# Designing a minibinder for a DUF4325 protein

A phenylalanine sits in a loop of our target, with acidic residues nearby and a helix bearing methionine, valine and lysines alongside. The target is a DUF4325 domain-containing protein from Methanobrevibacter, possibly just one domain of it.

Target sequence: MVLIKLKEEFGVDLGSRSYAVKLFENLKNSSSKTTIDFEGIEFVSRSFSQEYLNSRLMADFEMEEINVPDAVRKMFNVVLKNNDIDMRY

Starting binder, 64 residues: SLEEAEKIMFKFIYKQGAKDDKEFDKSLEDFKKKYPGIDQSLIDENTPLVREVILELAADNANQ

This is the structural model for those sequences.
């Protein structure tokens, strides 16, 4: 099991596509379930959200998200809807 | 940058607690007064997304 605390890795604002790129580069050799902890995240940008969600859909390992704040959940759902992705948070 | 404007707009307007388009527009005008140096084109480009997210958050809370 892998646990990543995004606030500890990137701070409270996930404002760059590159943060999502780096996150998934660090996970590319994972063979076990990965848990992404959103506790304390205050903001995600559209570009982070697009990259994160696309990479999450393409991941060949089990993932879950925990402690997702309302603002993050809503941005993800808006991005999913706007990109016609059949997934909900 | 565009992403920095997105962040500042979201955080400012979300803190204001806008619940409909009228309150959003007022919060956006207050935002422009507080940050007069931000390029208007960056604000305009981000406004539709920020509005959608803020108002959908408000609608979710109103159903409780």
């Amino acid at each position: 099991m892998v646990l990543i605390k995004l606030k500890e890795e990137f701070g409270v604002d996930l404002g760059s596509r590159s943060y999502a790129v780096k996150l998934f580069e660090n996970l590319k050799n994972s063979s076990s379930k990965t848990t992404i902890d959103f506790e304390g995240i205050e903001f995600v940008s559209r570009s982070f959200s697009q990259e994160y969600l696309n990479s999450r859909l393409m991941a060949d390992f089990e993932m879950e998200e925990i402690n997702v704040p309302d603002a993050v959940r809503k941005m993800f759902n808006v991005v999913l809807k706007n990109n016609d992705i059949d997934m909900r948070y | 940058s565009l992403e920095e404007a997105e962040k500042i707009m979201f955080k400012f307007i979300y803190k204001q607690g806008a619940k409909d388009d009228k309150e959003f527009d007022k919060s956006l005008e207050d935002f422009k007064k507080k940050y007069p140096g931000i390029d208007q084109s960056l604000i305009d480009e981000n406004t539709p997304l920020v509005r959608e997210v803020i108002l959908e958050l408000a609608a979710d809370n109103a159903n409780q």

That phenylalanine is the target's F43. Binder helix 1 lies against its loop, while binder helix 3 follows the target helix carrying K74, M75 and V78. All structures and binding outcomes here are computed, not measured. Each variant edits the running best binder and is compared with it.

## 1. Y14K and L49V

Y14 in helix 1 has no lasting contact with the target; L49 in helix 3 rests against target R46 and M75. Does this variant lose affinity?

Result: No, it gains predicted affinity and becomes the running best. K14 has no partner, V49 keeps only target M75, and binder E56 loses its salt bridges as D60 settles against target K74. These contacts do not readily explain the gain.

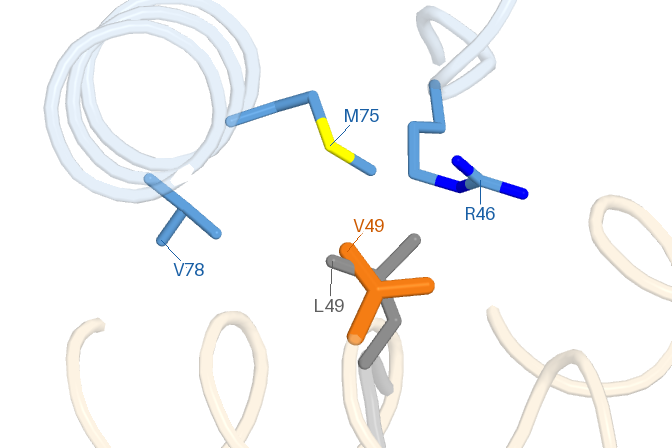
L49V beside target R46, M75 and V78, with the old side chain gray, the new one orange and target residues blue. In every panel, a dashed line is a polar contact in that particular model; some don't hold up in repeat predictions, and the text doesn't count them.

## 2. A5V and I8A

Neither of these helix 1 residues engages the target. What's the verdict on A5V with I8A?

Result: Favourable: predicted binding improves, and both edits carry forward. The contacts are unchanged, so the cause may lie within the binder's own fold.

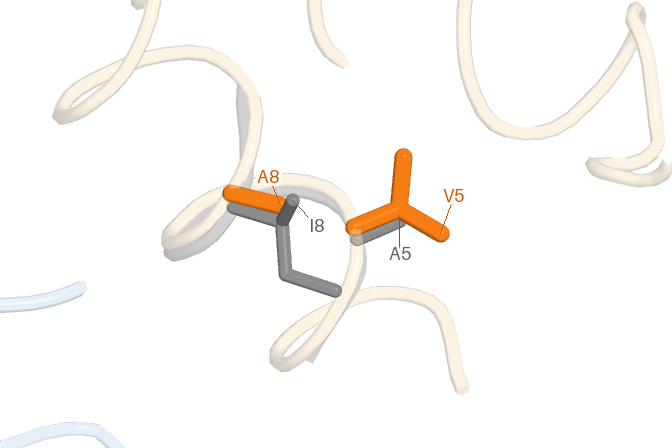
A5V and I8A, with no target residue near enough to draw.

## 3. E6W and L57G

E6 in helix 1 touches target F43 and S45 and hydrogen-bonds to the R46 backbone. L57 in helix 3 covers target D70, A71 and K74. Would you keep this variant or drop it?

Result: Drop it; predicted binding suffers badly. No reliable complex emerges. Tryptophan cannot accept glutamate's hydrogen bond and glycine has no side chain to pack, so either could be responsible.

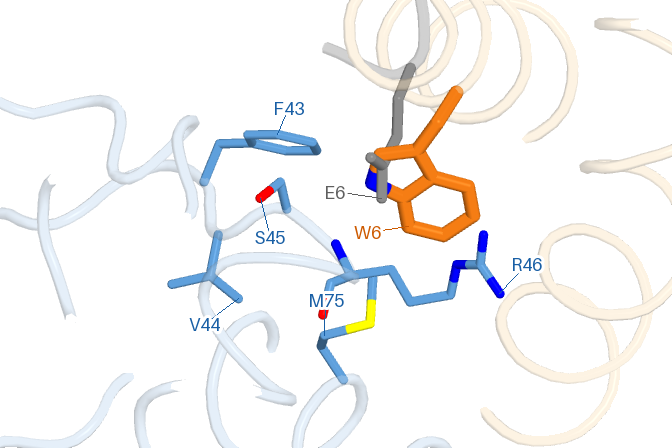
E6W with target F43, S45 and R46.

## 4. F10Y and G37E

F10 in helix 1 lies against target F43 and A71; G37, in a loop, has no target partner. Tell me whether these edits affect binding.

Result: They don't appear to in the prediction, and the running best stands. Y10 retains target F43 but not A71, and binder V53 loses target V78. Preserving an aromatic ring may be enough here.

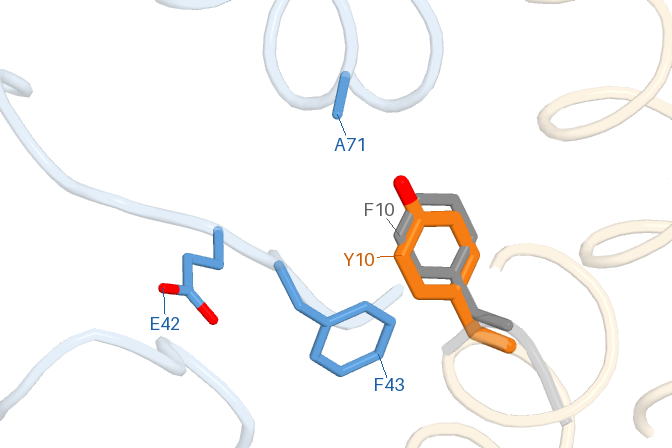
F10Y with target E42, F43 and A71.

## 5. V49D and E56Y

In helix 3, V49 touches target M75 and E56 touches target K74. Does this variant lose affinity?

Result: Yes, much predicted affinity is lost. D49 gains a salt bridge to target R46, a hydrogen bond to N82 and contact with V78, while Y56 stays on target K74. But binder E52 loses its bridge to target K81, and V53 leaves target V78. The new polar contacts may not repay putting charge beside a hydrophobic patch.

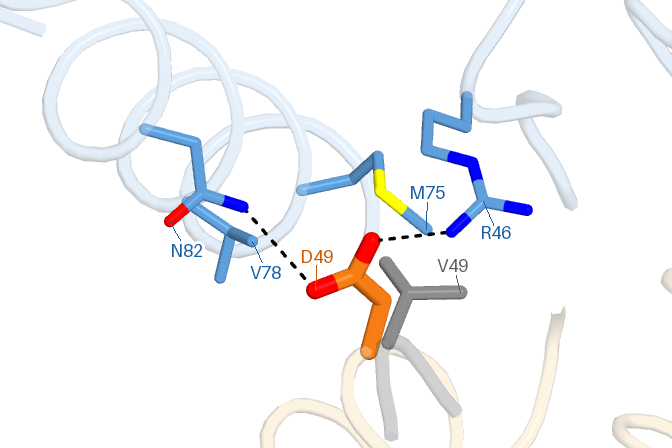
V49D with target R46, M75, V78 and N82.

## 6. E3D, E6F, V49L and V53K

E3 in helix 1 hydrogen-bonds to target S47, and E6 to target R46. V49 meets target M75, and V53 in helix 3 meets target K74, M75 and V78. What's the verdict?

Result: Unfavourable, with far weaker predicted binding and no dependable placement. Losing E6's hydrogen bond or burying a lysine at 53 could explain it.

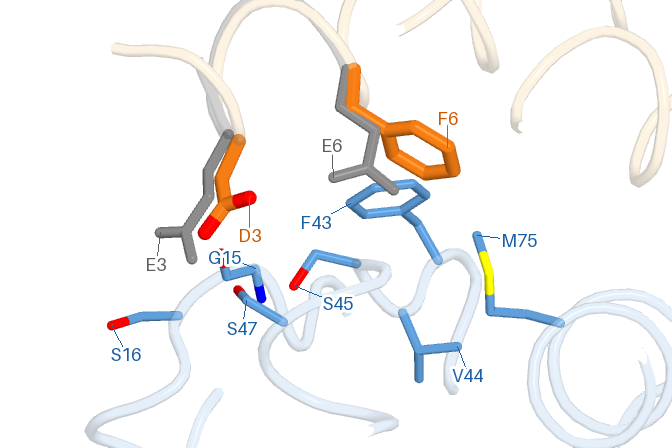
E3D and E6F, laid onto the earlier pose, near target F43, S45 and S47.

## 7. E3W, K19Q, Y35F and D60S

E3 hydrogen-bonds to target S47, and D60 in helix 3 forms a salt bridge with target K74. Loop residues K19 and Y35 have no target partners. Would you keep this variant or drop it?

Result: Keep it; predicted binding improves, making it the running best. W3 rests on target G15, S60 only grazes target D70 and K74, and binder V53 loses target K74. Glycine leaves backbone exposed for a flat ring to cover, which may help, though no edit is isolated.

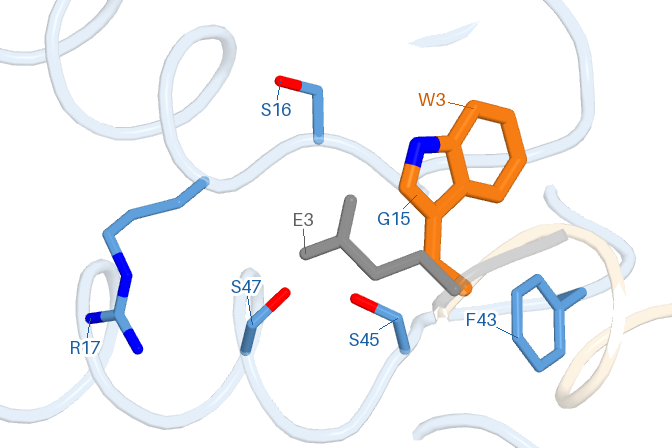
E3W with target G15, S16 and S47.

## 8. W3L and V53M

W3 covers target G15, and V53 sits against target M75 and V78. Tell me whether these edits affect binding.

Result: They seem to: predicted binding weakens sharply, and the binder's position becomes uncertain. Both replacements are hydrophobic, suggesting that shape matters at one or both sites.

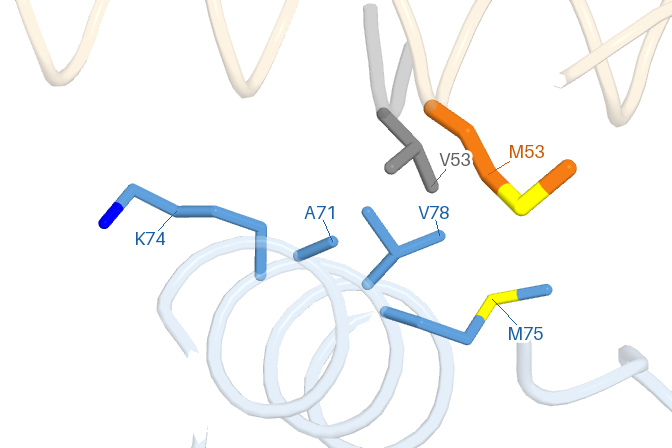
V53M with target K74, M75 and V78.

## 9. E6R and K7E

E6 bonds to the target's R46 backbone. Its neighbour K7 touches target F43 and forms a salt bridge with D13. Does reversing both charges cost affinity?

Result: Yes, predicted affinity falls steeply, with no convincing complex. Arginine probably cannot replace the hydrogen bond, and E7 may repel target D13.

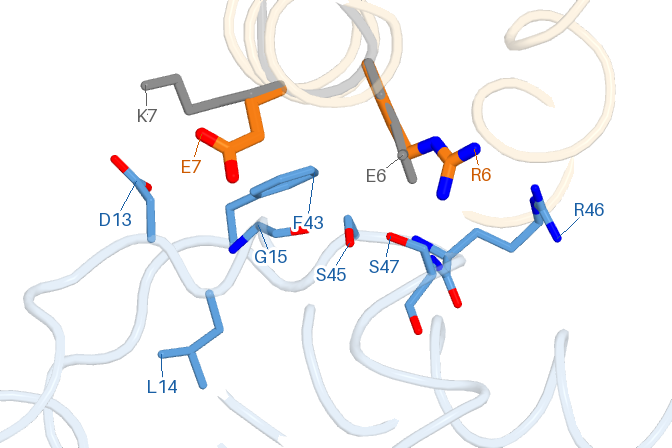
E6R and K7E, laid onto the earlier pose, near target D13, F43 and R46.

## 10. K7R, F10R, K11V and E52F

In helix 1, K7 pairs with target D13, F10 meets target F43, and K11 bridges target D13 and E42. E52 in helix 3 touches target V78 and pairs with K81. What's the verdict?

Result: Unfavourable, with much weaker modelled binding. No clear arrangement appears, plausibly because aromatic packing and salt bridges go together.

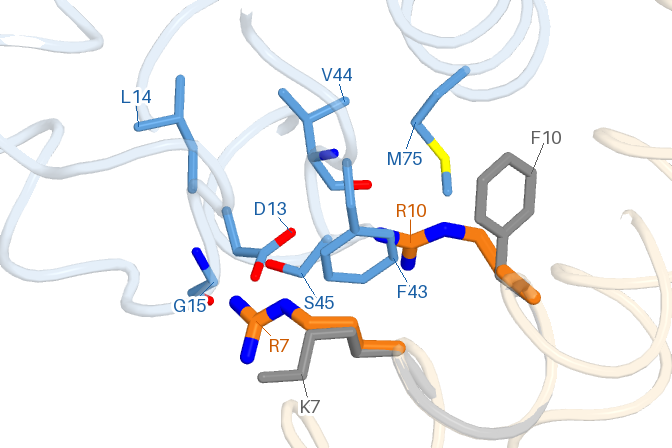
F10R and K7R, laid onto the earlier pose, near target D13 and F43.

## 11. E6D and L57G

E6 reaches the target's R46 backbone, and L57 covers target D70, A71 and K74. Would you keep these smaller residues or drop them?

Result: Drop them; predicted binding suffers greatly, and docking is unresolved. Retaining the charge at 6 does not rescue a variant carrying L57G. Aspartate may be too short, or glycine damaging by itself.

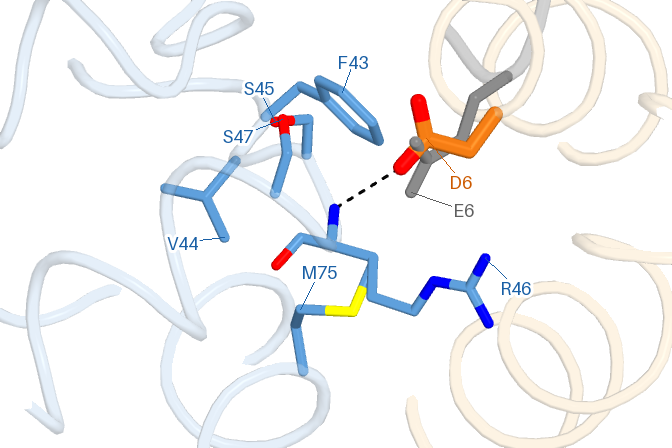
E6D with target F43, S45 and R46.

## 12. E6H, K7M, F10H and V53I

E6, K7 and F10 surround target F43, while V53 meets target M75 and V78. Tell me whether these edits affect binding.

Result: They seem to: modelled binding weakens greatly, and the binder sits differently. M7 meets the target's R56 and L57, H10 its L80 and Y89, and I53 its L80 and K81; H6 only brushes the surface. Disrupting the cluster around target F43 may release the original arrangement.

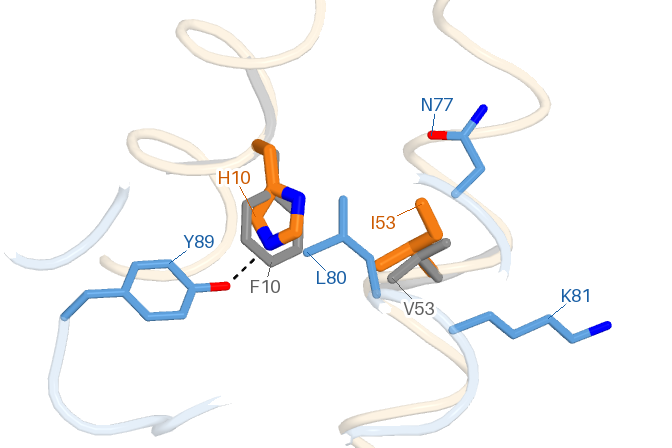
V53I and F10H, with the old binder laid onto the new pose, near target N77, L80, K81 and Y89.

## 13. E6M and E52D

E6 hydrogen-bonds to target R46, and E52 pairs with target K81. Does this variant lose affinity?

Result: Yes, the predicted loss is large, with no trustworthy placement. Methionine lacks the carboxylate and aspartate has less reach, so both interactions may fail.

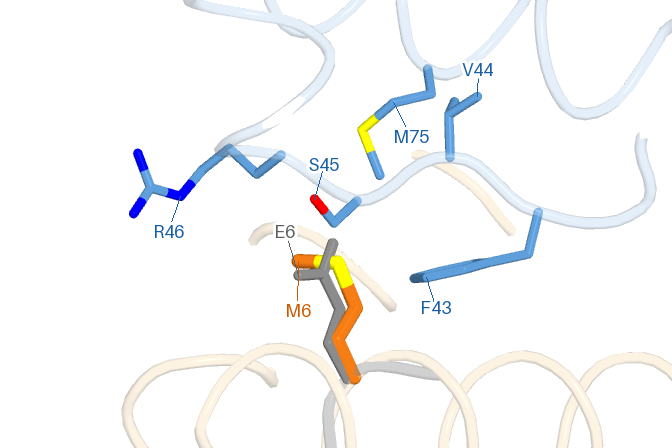
E6M, laid onto the earlier pose, near target F43, S45 and R46.

## 14. K7E and L57H

K7 pairs with target D13, and L57 lies over target D70, A71 and K74. What's the verdict?

Result: Unfavourable: predicted binding is far weaker and its geometry uncertain. Repulsion from target D13 is a candidate cause, as is a polar ring replacing leucine.

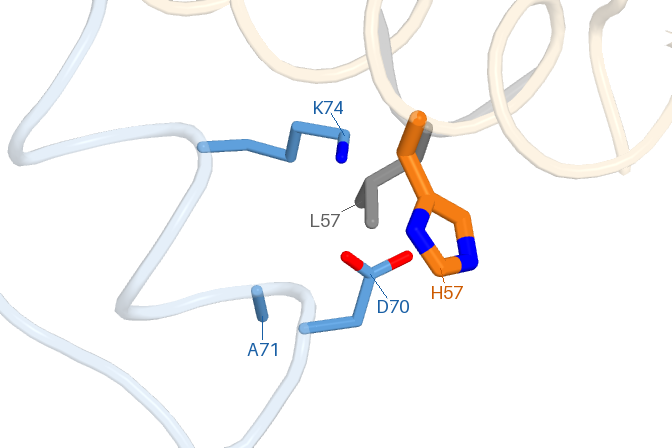
L57H, laid onto the earlier pose, near target D70, A71 and K74.

## 15. K7L, K11L, V49E and L57Y

The two lysines face the target's acidic D13 and E42. V49 now touches target R46 and M75, and L57 covers target A71. Would you keep this variant or drop it?

Result: Drop it; predicted binding suffers severely, with no settled complex. Leucines cannot form salt bridges, and an acid at 49 may again be unwelcome.

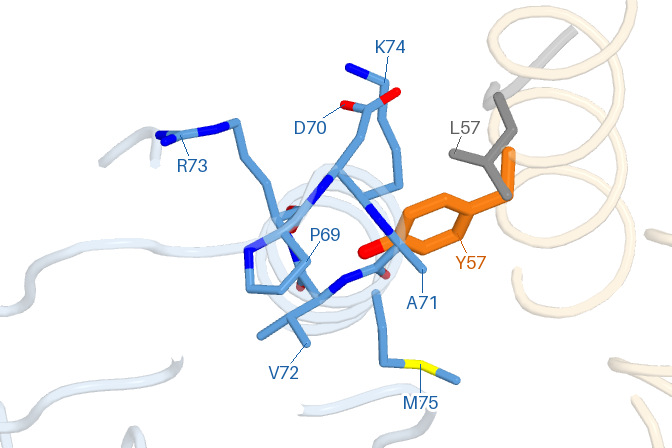
L57Y, laid onto the earlier pose, near target D70, A71 and K74.

## 16. F10M, K11V, V49T and L57R

F10 meets the target's F43, K11 its D13 and E42, V49 its R46 and M75, and L57 its A71. Tell me whether these edits affect binding.

Result: They seem to: predicted binding weakens drastically. The binder shifts, bringing R57 to target D13, E42 and F43 and T49 to target Y19, while M10 and V11 largely disengage. The acidic patch apparently recruits a replacement positive charge.

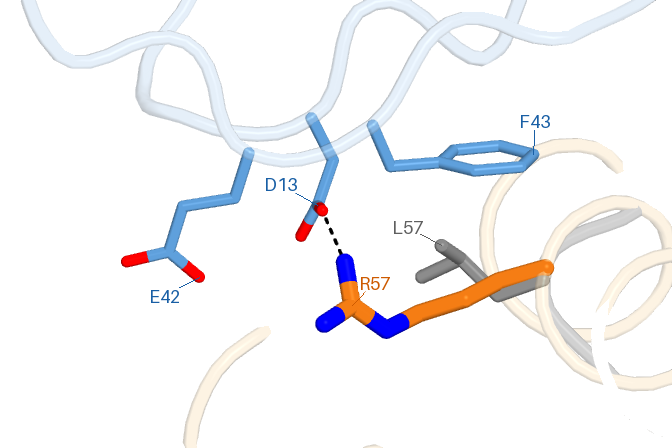
L57R, with the old binder laid onto the new pose, near target D13, E42 and F43.

## 17. E6D, F10D, E52I and S60D

E6 and F10 flank target F43, E52 pairs with target K81, and S60 skims target D70 and K74. Does this variant lose affinity?

Result: Yes, predicted affinity drops heavily, and no firm placement emerges. Among several possible causes, D10 puts an acid where a ring met target F43.

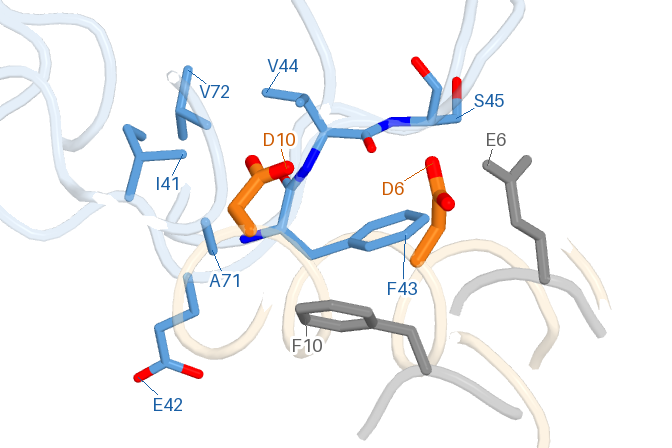
E6D and F10D, laid onto the earlier pose, near target E42, F43 and A71.

## 18. K11H and E52L

K11 forms salt bridges with target D13 and E42; E52 pairs with target K81 and touches V78. What's the verdict?

Result: Unfavourable, with weaker predicted binding. H11 hydrogen-bonds to target D13 and touches E42, and L52 keeps target V78. The salt bridges at both positions vanish, as does binder K7's, suggesting that contact alone cannot replace charge pairing.

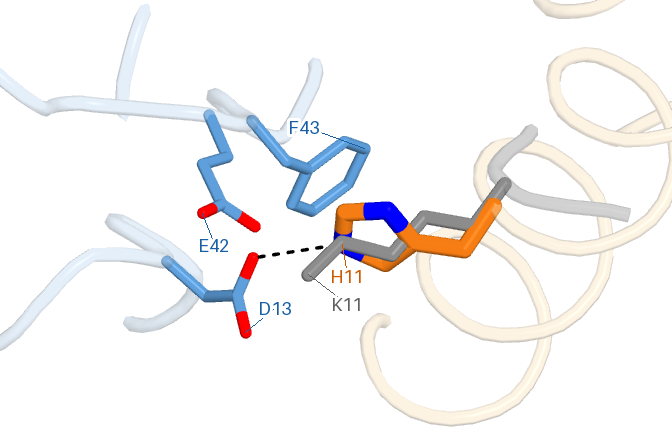
K11H with target D13, E42 and F43.

## 19. E56G and L57Q

E56 leans on target K74, and L57 spans target D70, A71 and K74. Would you keep this variant or drop it?

Result: Drop it; predicted binding suffers badly. G56 scarcely reaches target K74, and Q57 retains only target A71. Reduced packing probably contributes, and glycine may also loosen helix 3.

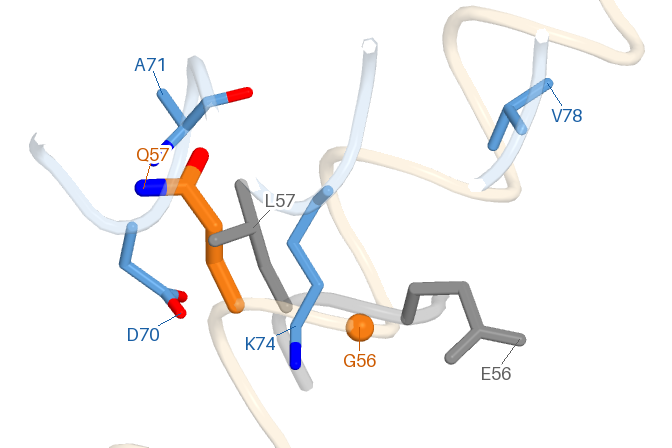
L57Q and E56G with target D70, A71, K74 and V78.

## What the target wants

The overall best is variant 7, predicted to bind far better than the start. It carries E3W, A5V, I8A, Y14K, K19Q, Y35F, L49V and D60S.

Final sequence: SLWEVEKAMFKFIKKQGAQDDKEFDKSLEDFKKKFPGIDQSLIDENTPVVREVILELAASNANQ

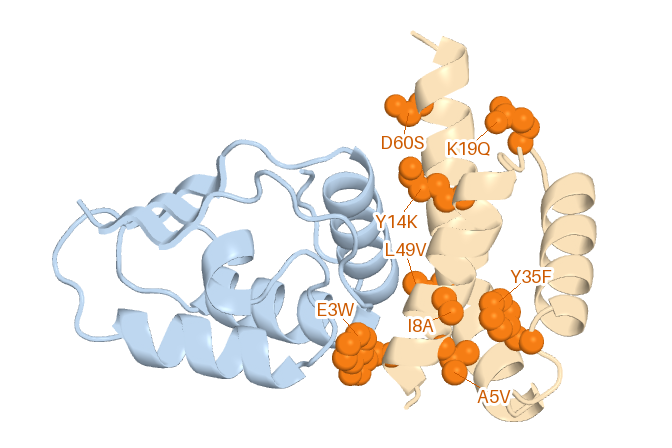
The final complex, with the target pale blue, the binder pale orange and side chains that differ from the start as orange spheres.

Every variant combines edits, so preferences at single positions remain inferences. On binder helix 1, the predictions favour glutamate at 6 for the target's R46 backbone, lysines at 7 and 11 for its acidic D13 and E42 patch, and phenylalanine or tyrosine at 10 against its F43. Tryptophan at 3 appears to suit target G15.

On helix 3, they favour valines at 49 and 53 against target M75, glutamate at 52 for target K81, a side chain at 56 that reaches target K74, and leucine at 57 over target A71.

The predicted gains all come with this core's chemistry preserved, whereas every variant altering binder E6, K7, V53 or L57 fares far worse. The predictions argue against removing the salt bridges at 7, 11 and 52, putting charge at 10, 49 or 53, and placing glycine on the binding face of helix 3.